Editing an antibody Fv against an SSI family proteinase inhibitor

A loop arginine, with a long stem to pack against and a charged tip to pair with, was the most distinctive residue of this site on an SSI family serine proteinase inhibitor from Actinomycetes. The structures and binding changes below all came from computation, and none was measured.

Target: MRLSCPDIHRRHPHAGAACDALTWARGDLDALPGEPHTCTREYDPVTATATGTWRGVPINWRKEFPNACTMDSATGPVFRF

Starting Fv: VH: EVQLLESGGGLVQPGGSLRLSCAASGFTSDKYFYNWVRQAPGKGLEWVSSILLSSGNTYYADSLKGRFTISRDNSKNTLYLQMNSLRAEDTAVYYCARQYGDRLDIWGQGTLVTVSS VL: QSVLTQPPSASGTPGQRVTISCTGTSSNPENFKFVSWYQQLPGTAPKLLIYGNNKRPSGVPNRFSGSKSGTSASLAISGLRSEDFADYYCGTFDVDKDTYVFGGGTRLEIK

This is the structural model for those sequences.
């Protein structure tokens, strides 16, 4: 999925909210506020990756989550596609 | 429940140094920014500095001109504000506050720093 | 955005509705996009009252409400009570500097 802030590609279904979250996190994906919600303890791991730049600073980020629910809870709109 | 407790305030002479601490209890996530916000007697709130506990990335108000350093010790769930070259105008209550997205949602009770001869 | 402007004081009587304004001056449309309000009772730490312009955290009564239009935000307090005597601050993220900024504060007097 491709995202720019501001959204010029019009590909990301939640681009506005995703860009707001990245702004508050200062481009650090480990600092995304997410949208916390309860998840099962099912272990069905998923891996999220992001590459690109934020205000000229390279991003090369990868994180494994116990399941898709915990990924969504932690990252919110950014990986909701 | 997350709670924040500041400590280390006191009386110090101009030109002196002081280190403030903010101990956080109840958090296991390092994804939040933590902030120092100060309030001079009878005045408004002034944002001072932020740190992301996971990375140690730091941000400062322009007005501090490199006199203050925010830091962390993740093994103690504690952040610090090292204040050097203190001036009378640095006299304030210093609050620690957690940032969640667009807002400062949890605040400590503050610690008083008095800079006076 | 470097300045958020609030009136230094406001007043009302019990049962009345009062509003407190907060005005931003940035030319960047991403600044002043999301405004928070903080209540500071005498001798206490600030407390989050409103975020995202108009959202209440759990535990904040619905007689507190927020709104925003353009570069002006408002905190409204209906059914005013004597315990609402406090200083009120608006705050917003400064996207140009990656910093946070507060308004100068408004002291609300209950007469």
């Amino acid at each position: 999925m491709r995202l720019s802030c501001p959204d010029i590609h019009r590909r990301h279904p939640h681009a506005g909210a995703a860009c707001d979250a990245l702004t508050w996190a200062r481009g650090d994906l480990d600092a995304l506020p997410g949208e916390p919600h309860t998840c099962t303890r099912e272990y069905d791991p998923v891996t999220a990756t992001a590459t690109g730049t934020w205000r000229g600073v390279p991003i090369n980020w990868r994180k494994e989550f116990p399941n898709a629910c915990t990924m969504d809870s932690a990252t919110g709109p950014v990986f909701r596609f | 429940e997350v709670q924040l407790l500041e400590s280390g305030g006191g009386l110090v002479q101009p030109g002196g140094s002081l280190r403030l601490s903010c101990a956080a209890s109840g958090f296991t996530s390092d994804k939040y920014f933590y902030n120092w916000v100060r309030q001079a007697p009878g005045k408004g709130l002034e944002w001072v500095s932020s740190i992301l506990l996971s990375s140690g990335n730091t941000y400062y108000a322009d007005s501090l001109k490199g006199r203050f350093t925010i830091s962390r010790d993740n093994s103690k769930n504690t952040l610090y504000l090292q204040m050097n070259s203190l001036r009378a105008e640095d006299t304030a209550v210093y609050y620690c506050a957690r940032q969640y997205g667009d807002r400062l949602d949890i605040w400590g009770q503050g610690t008083l720093v008095t800079v006076s001869s | 955005q470097s300045v958020l402007t609030q009136p230094p004081s406001a007043s009302g009587t019990p049962g009345q509705r009062v509003t407190i304004s907060c005005t931003g001056t940035s030319s960047n449309p991403e600044n002043f996009k999301f405004v928070s309000w903080y209540q500071q009772l005498p001798g206490t730490a600030p407390k989050l009252l409103i975020y995202g312009n108009n959202k209440r955290p759990s535990g904040v009564p619905n007689r507190f409400s927020g709104s925003k239009s353009g570069t002006s935000a408002s905190l409204a307090i209906s059914g005013l009570r004597s315990e609402d005597f406090a200083d009120y601050y608006c705050g917003t993220f400064d996207v140009d500097k990656d910093t946070y900024v507060f308004g100068g504060g408004t002291r609300l007097e209950i007469k």

Numbering runs sequentially along each chain, rather than by an antibody scheme. At the start, heavy Phe33 and Tyr59 and light Phe93 and Asp98 surrounded that arginine, target Arg26. Each round edited the incumbent, meaning the best design so far.

1. My read on heavy Phe33Tyr + Leu52Lys + Gln99Gly was a large predicted loss in affinity. Heavy Phe33 had packed against target Ala25, Arg26 and Ala31, heavy Leu52 against target Asp28 and Ala31, and heavy Gln99 had grazed target Trp24 and Arg26. The variant could not be placed reliably, so no single edit could be blamed.

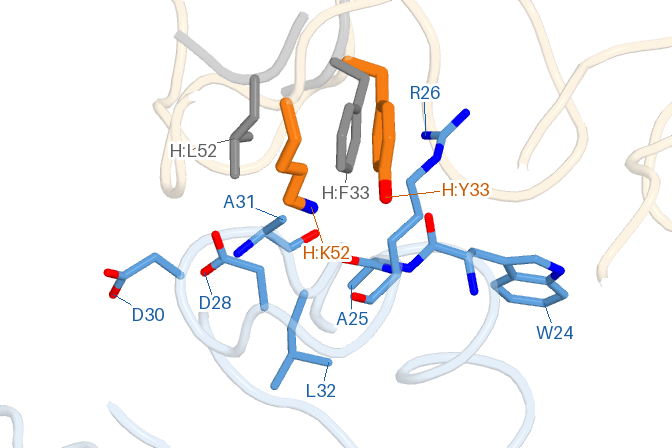
Heavy Phe33Tyr + Leu52Lys overlaid on the earlier pose near target Ala25, Arg26, Asp28 and Ala31, with old side chains gray, new ones orange and target residues blue. In every panel, a dashed line is a polar contact in that particular model; the description keeps to bonds found in a majority of the models.

2. Following heavy Lys31Leu + Gln99Glu + light Lys33Asn, the modelled complex was far less stable, with no dependable binding geometry. Heavy Lys31 had contacted target Ala31 and hydrogen-bonded to the backbone of target Pro33, while light Lys33 had formed a salt bridge with target Asp20. Removing two positive charges and adding a negative one may have suited this aspartate-rich site poorly.

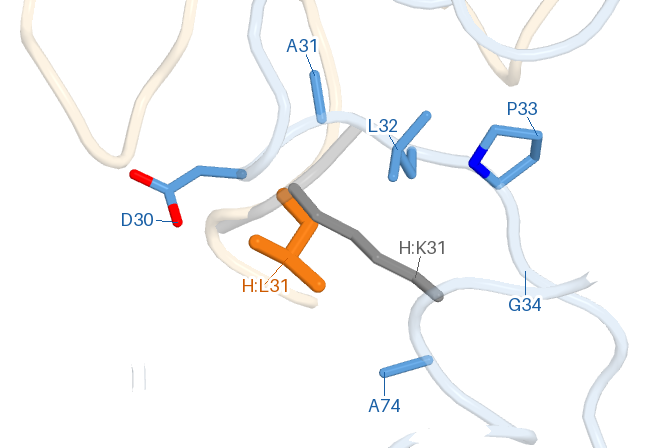
Heavy Lys31Leu beside target Ala31, Leu32 and Pro33.

3. Heavy Phe33Lys + light Phe93Val, compared with the incumbent, was predicted to reduce affinity sharply. Both rings had flanked target Arg26, with light Phe93 also resting on target Thr23. No trustworthy pose emerged, plausibly because the edits stripped that packing and put a positive charge near the arginine.

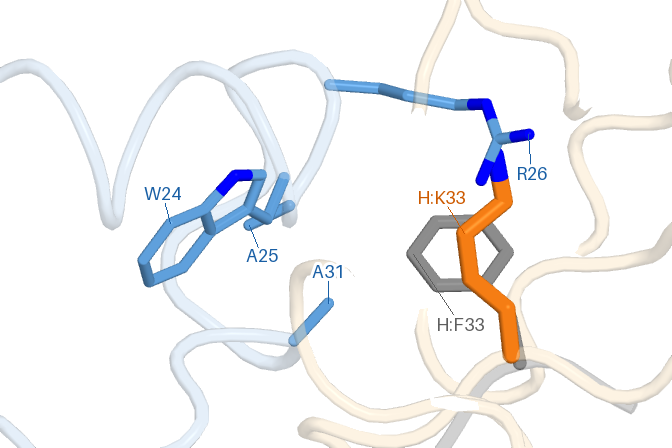
Heavy Phe33Lys overlaid on the earlier pose, near target Ala25, Arg26 and Ala31.

4. With heavy Phe33Tyr introduced alone, what we saw was much looser predicted binding. It added just a hydroxyl to the ring lying against target Ala25, Arg26 and Ala31. That hydroxyl may have been hard to accommodate in this background, but with the pose uncertain, no contacts could explain the result.

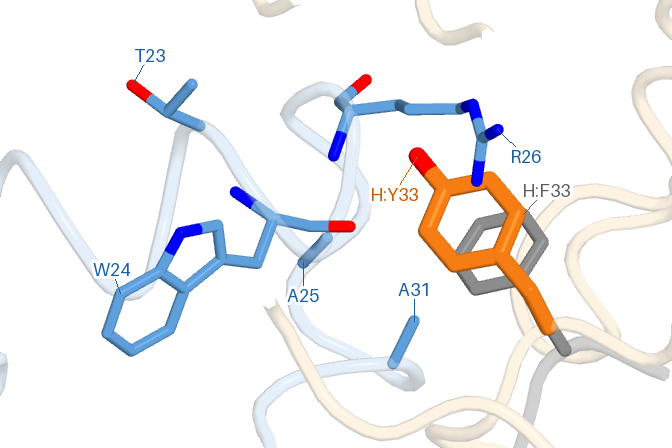
Heavy Phe33Tyr overlaid on the earlier pose, near target Trp24, Ala25, Arg26 and Ala31.

5. In silico, the affinity of heavy Leu52Val + light Lys33Ser declined steeply relative to the incumbent, and the placement became unreliable. Valine shortened the side chain covering target Asp28 and Ala31, and serine could not supply the salt bridge to target Asp20. Either might have mattered.

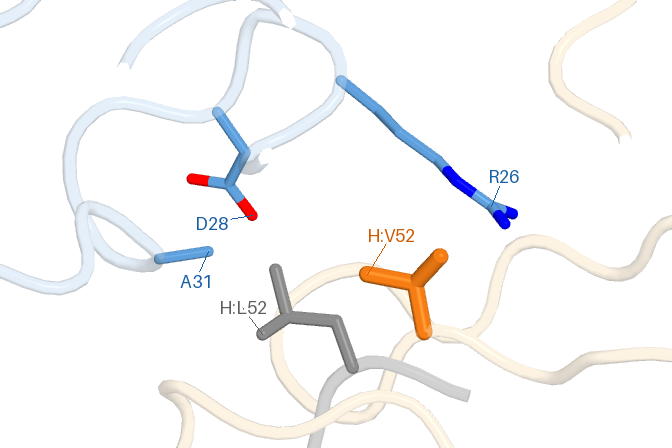
Heavy Leu52Val near target Arg26, Asp28 and Ala31.

6. My annotation for light Pro57Ala was affinity-neutral, as predicted against the incumbent. Neither residue made a lasting target contact from this spot in CDR-L2, which probably explained the indifference. The starting design stayed in place.

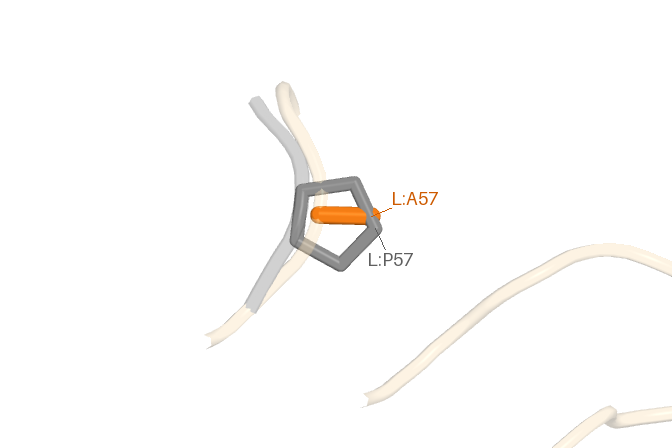
Light Pro57Ala, with no target residue close enough to draw.

7. I read heavy Ser50His + Tyr100Trp + light Asp98Ser as a severe drop in predicted affinity. Heavy Ser50 had skimmed target Arg26, and heavy Tyr100 had packed on target Pro33 and hydrogen-bonded to its backbone. Light Asp98 had contacted target Arg26 and formed a salt bridge with target Arg55. Extra bulk or the missing charge could have contributed, but the model found no convincing pose.

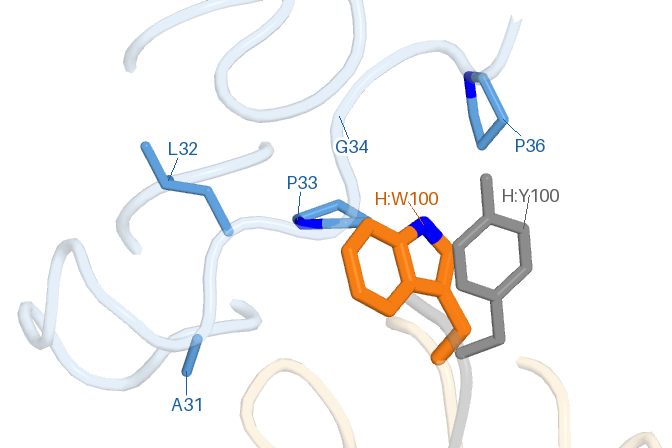
Heavy Tyr100Trp overlaid on the earlier pose, near target Pro33, Gly34 and Pro36.

8. After heavy Gly101Ala + light Val95Pro, the complex was predicted to be more stable, and this became the incumbent. Heavy Ala101 packed against target Trp24 and Pro33, which glycine had only brushed. Light Pro95 kept valine's contact with target Thr23 and backbone hydrogen bond to target Arg55, although light Asp98 lost its backbone bond to target Arg26. The methyl may have filled a gap and the proline stiffened CDR-L3; neither was tested alone.

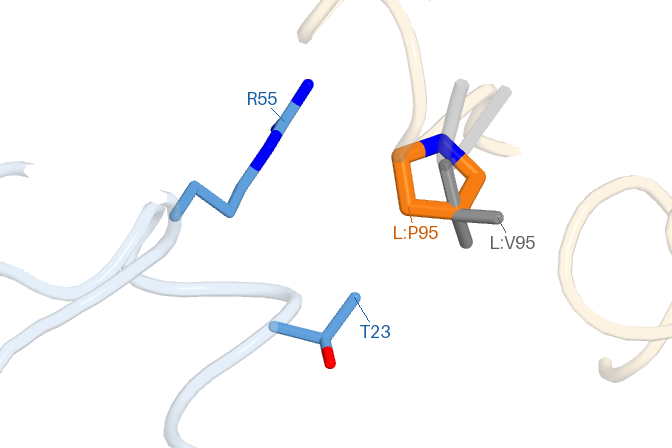
Light Val95Pro beside target Thr23 and Arg55.

9. Heavy Tyr59Glu + Tyr100Phe + light Phe93Asp was predicted to reduce affinity greatly. Heavy Glu59 gave up tyrosine's packing on target Arg26. Light Asp93 only grazed target Trp24, where phenylalanine had covered target Thr23, Trp24 and Arg26. Heavy Phe100 kept target Pro33 and reached Pro36, while heavy Phe33 lost target Ala31. Neither new acid paired with the arginine, suggesting that these positions served it better as rings.

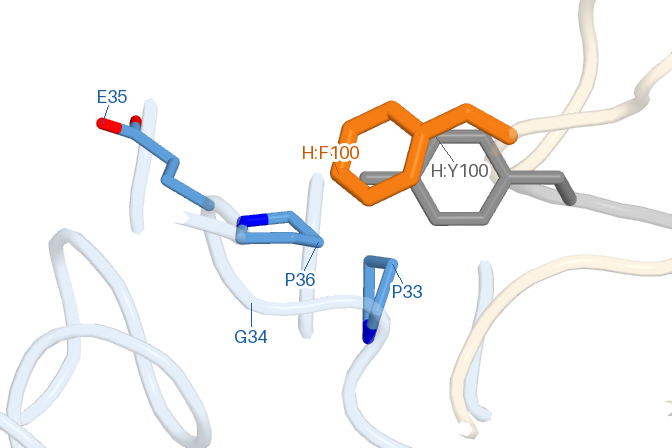
Heavy Tyr100Phe beside target Pro33 and Pro36.

10. Introducing heavy Lys31Trp + Asn57Ser + light Lys97His gave far looser predicted binding and no settled pose. In the incumbent, heavy Lys31 packed on target Ala31 and Pro33 and hydrogen-bonded to the backbones of target Leu32 and Ala74. Heavy Asn57 only brushed target Asp28, and light Lys97 had no steady contact. That made the bulky tryptophan my main suspect, though it was not isolated.

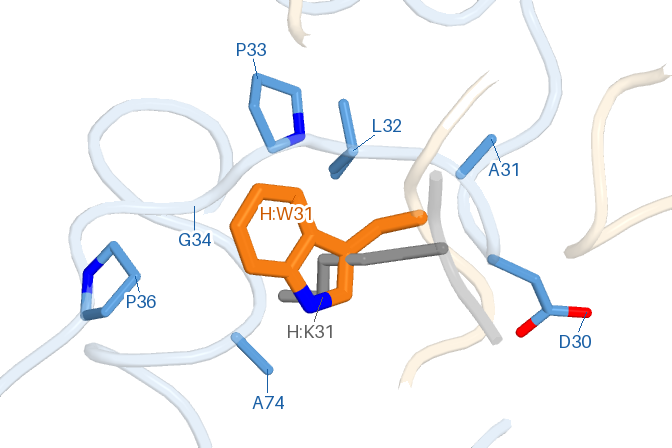
Heavy Lys31Trp overlaid on the earlier pose, near target Ala31, Leu32, Pro33 and Ala74.

11. The computed affinity of light Pro95Glu + Asp96Tyr declined relative to the incumbent. Light Glu95 kept proline's contacts, but light Tyr96 merely skimmed target Arg55, losing aspartate's backbone hydrogen bond. Light Phe93 also slipped off target Trp24. Light Asp98 regained its backbone bond to target Arg26, and light Glu30 no longer sat near the like-charged target Asp20, but these changes apparently did not compensate.

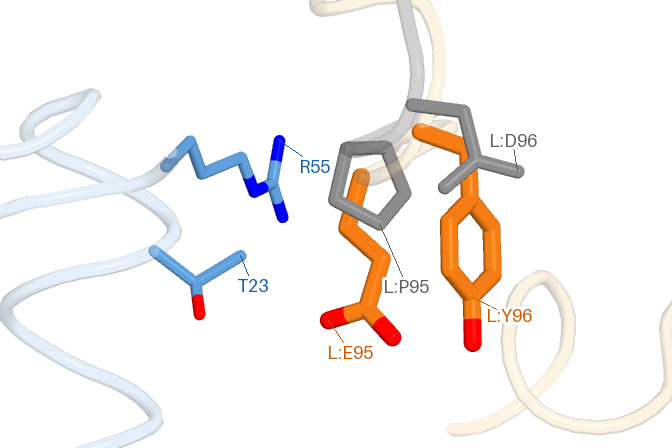
Light Pro95Glu + Asp96Tyr beside target Thr23 and Arg55.

12. The predicted annotation for light Asp96Thr + Asp98Ser was strongly affinity-reducing. Both aspartates had engaged target Arg55, light Asp96 through a backbone hydrogen bond and light Asp98 through a salt bridge. The variant could not be docked with confidence. As in round 7, losing the salt bridge was a reasonable but unproven cause.

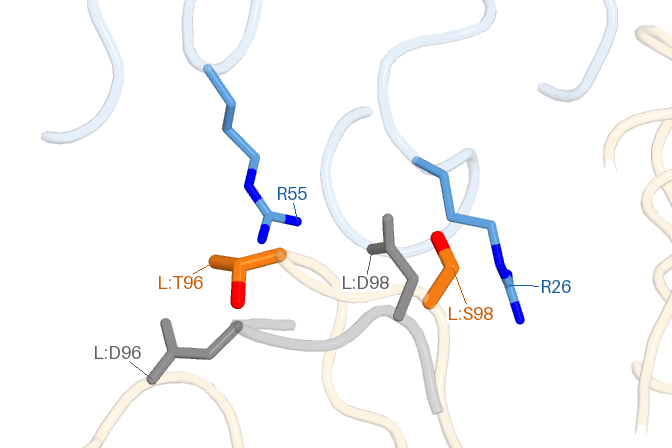
Light Asp96Thr + Asp98Ser overlaid on the earlier pose, near target Arg26 and Arg55.

13. My read on heavy Leu52Val alone was probably no real difference in predicted affinity, and it was not kept. Valine touched target Asp28 and Ala31 only lightly, and heavy Lys31 lost target Ala31. Perhaps offsetting this, heavy Ser54 hydrogen-bonded to target Asp28 and packed on target Asp30, while heavy Phe33 reached target Trp24. This shifted suspicion for round 5 toward light Lys33Ser, though the backgrounds differed.

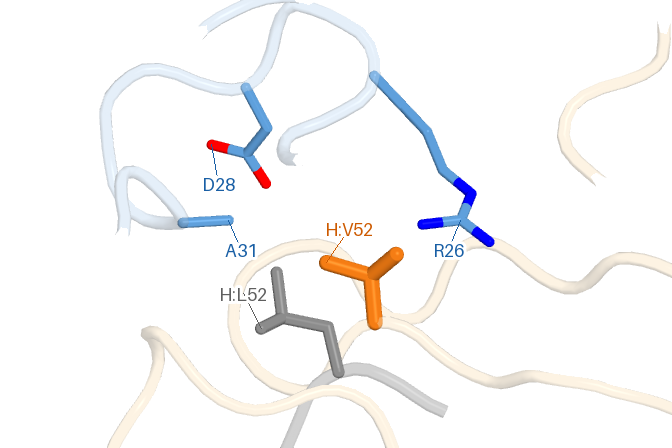
Heavy Leu52Val beside target Arg26, Asp28 and Ala31.

14. Following heavy Gln99Glu, the modelled complex was more stable, and the edit was carried forward. Glutamine had only brushed target Arg26, whereas the similarly sized glutamate formed a salt bridge with it. That seemingly outweighed lost packing of heavy Lys31 on target Ala31 and light Pro95 on target Thr23. In round 2, the accompanying edits or the earlier background may have masked this benefit.

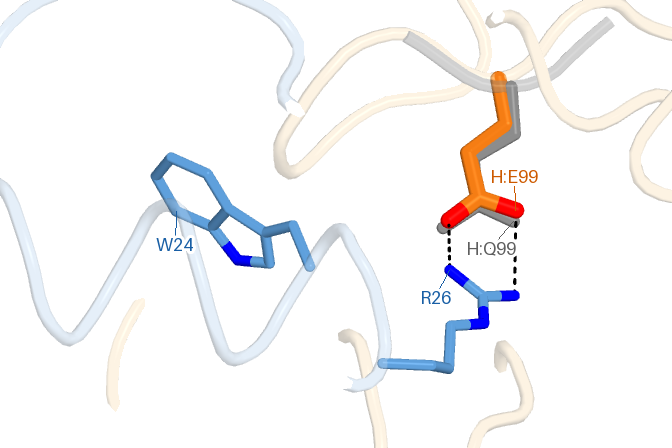
Heavy Gln99Glu beside target Trp24 and Arg26.

15. Heavy Phe33Tyr + light Asn31Leu + Phe32Leu, compared with the incumbent, was predicted to enhance affinity and replaced it. Heavy Tyr33 kept the ring's packing and added a hydrogen bond to the backbone of target Ala25. Heavy Asp30 gained a salt bridge with target Lys63 and packing on target Asp30, whose backbone now bonded to that of heavy Lys31. Neither light position contacted the target steadily, before or after. Since tyrosine alone fared badly in round 4, any benefit from it apparently depended on the accompanying or inherited edits.

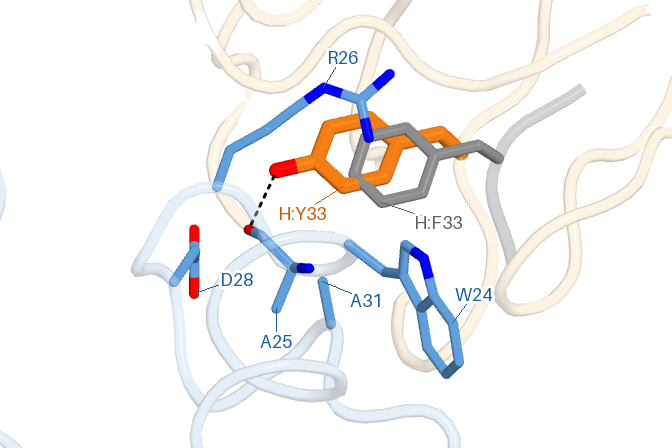
Heavy Phe33Tyr beside target Ala25, Arg26 and Ala31.

The best design overall carried heavy Phe33Tyr + Gln99Glu + Gly101Ala and light Asn31Leu + Phe32Leu + Val95Pro. Its predicted binding was far better than the starting design's, with a confidently modelled interface.

Final Fv: VH: EVQLLESGGGLVQPGGSLRLSCAASGFTSDKYYYNWVRQAPGKGLEWVSSILLSSGNTYYADSLKGRFTISRDNSKNTLYLQMNSLRAEDTAVYYCAREYADRLDIWGQGTLVTVSS VL: QSVLTQPPSASGTPGQRVTISCTGTSSNPELLKFVSWYQQLPGTAPKLLIYGNNKRPSGVPNRFSGSKSGTSASLAISGLRSEDFADYYCGTFDPDKDTYVFGGGTRLEIK

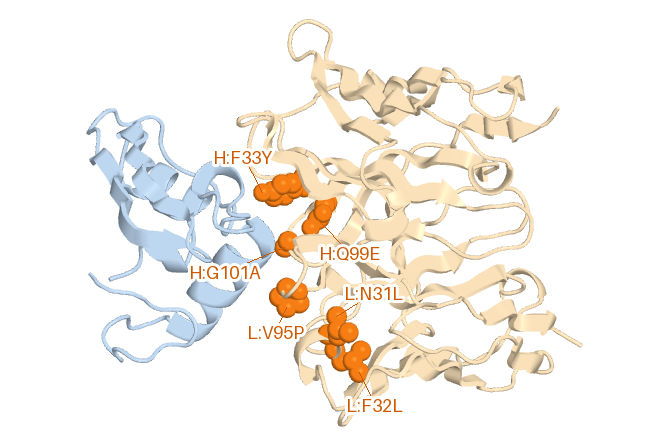
The whole final complex, with the target pale blue, the binder pale orange and side chains that differ from the start as orange spheres.

The predictions favored surrounding target Arg26 with aromatic rings at heavy 33, heavy 59 and light 93, and pairing its charge with glutamate at heavy 99, the one gain traced to a single edit. Tyrosine at heavy 33 was favored only in the later background. Target Trp24 and Pro33 suited a small methyl at heavy 101, with a ring at heavy 100 against the proline.

Around that core, the favored designs kept light Lys33 for target Asp20, light Asp98 and the CDR-L3 backbone at Pro95 and Asp96 for target Arg55, and heavy Lys31 along the target's Asp30 to Pro33 stretch. Heavy 52 tolerated leucine or valine. The predictions argued against replacing the rings around the arginine with charged residues, removing the outer salt bridges, or swapping heavy Lys31 for a hydrophobic residue, although each of those warnings rested on combined edits.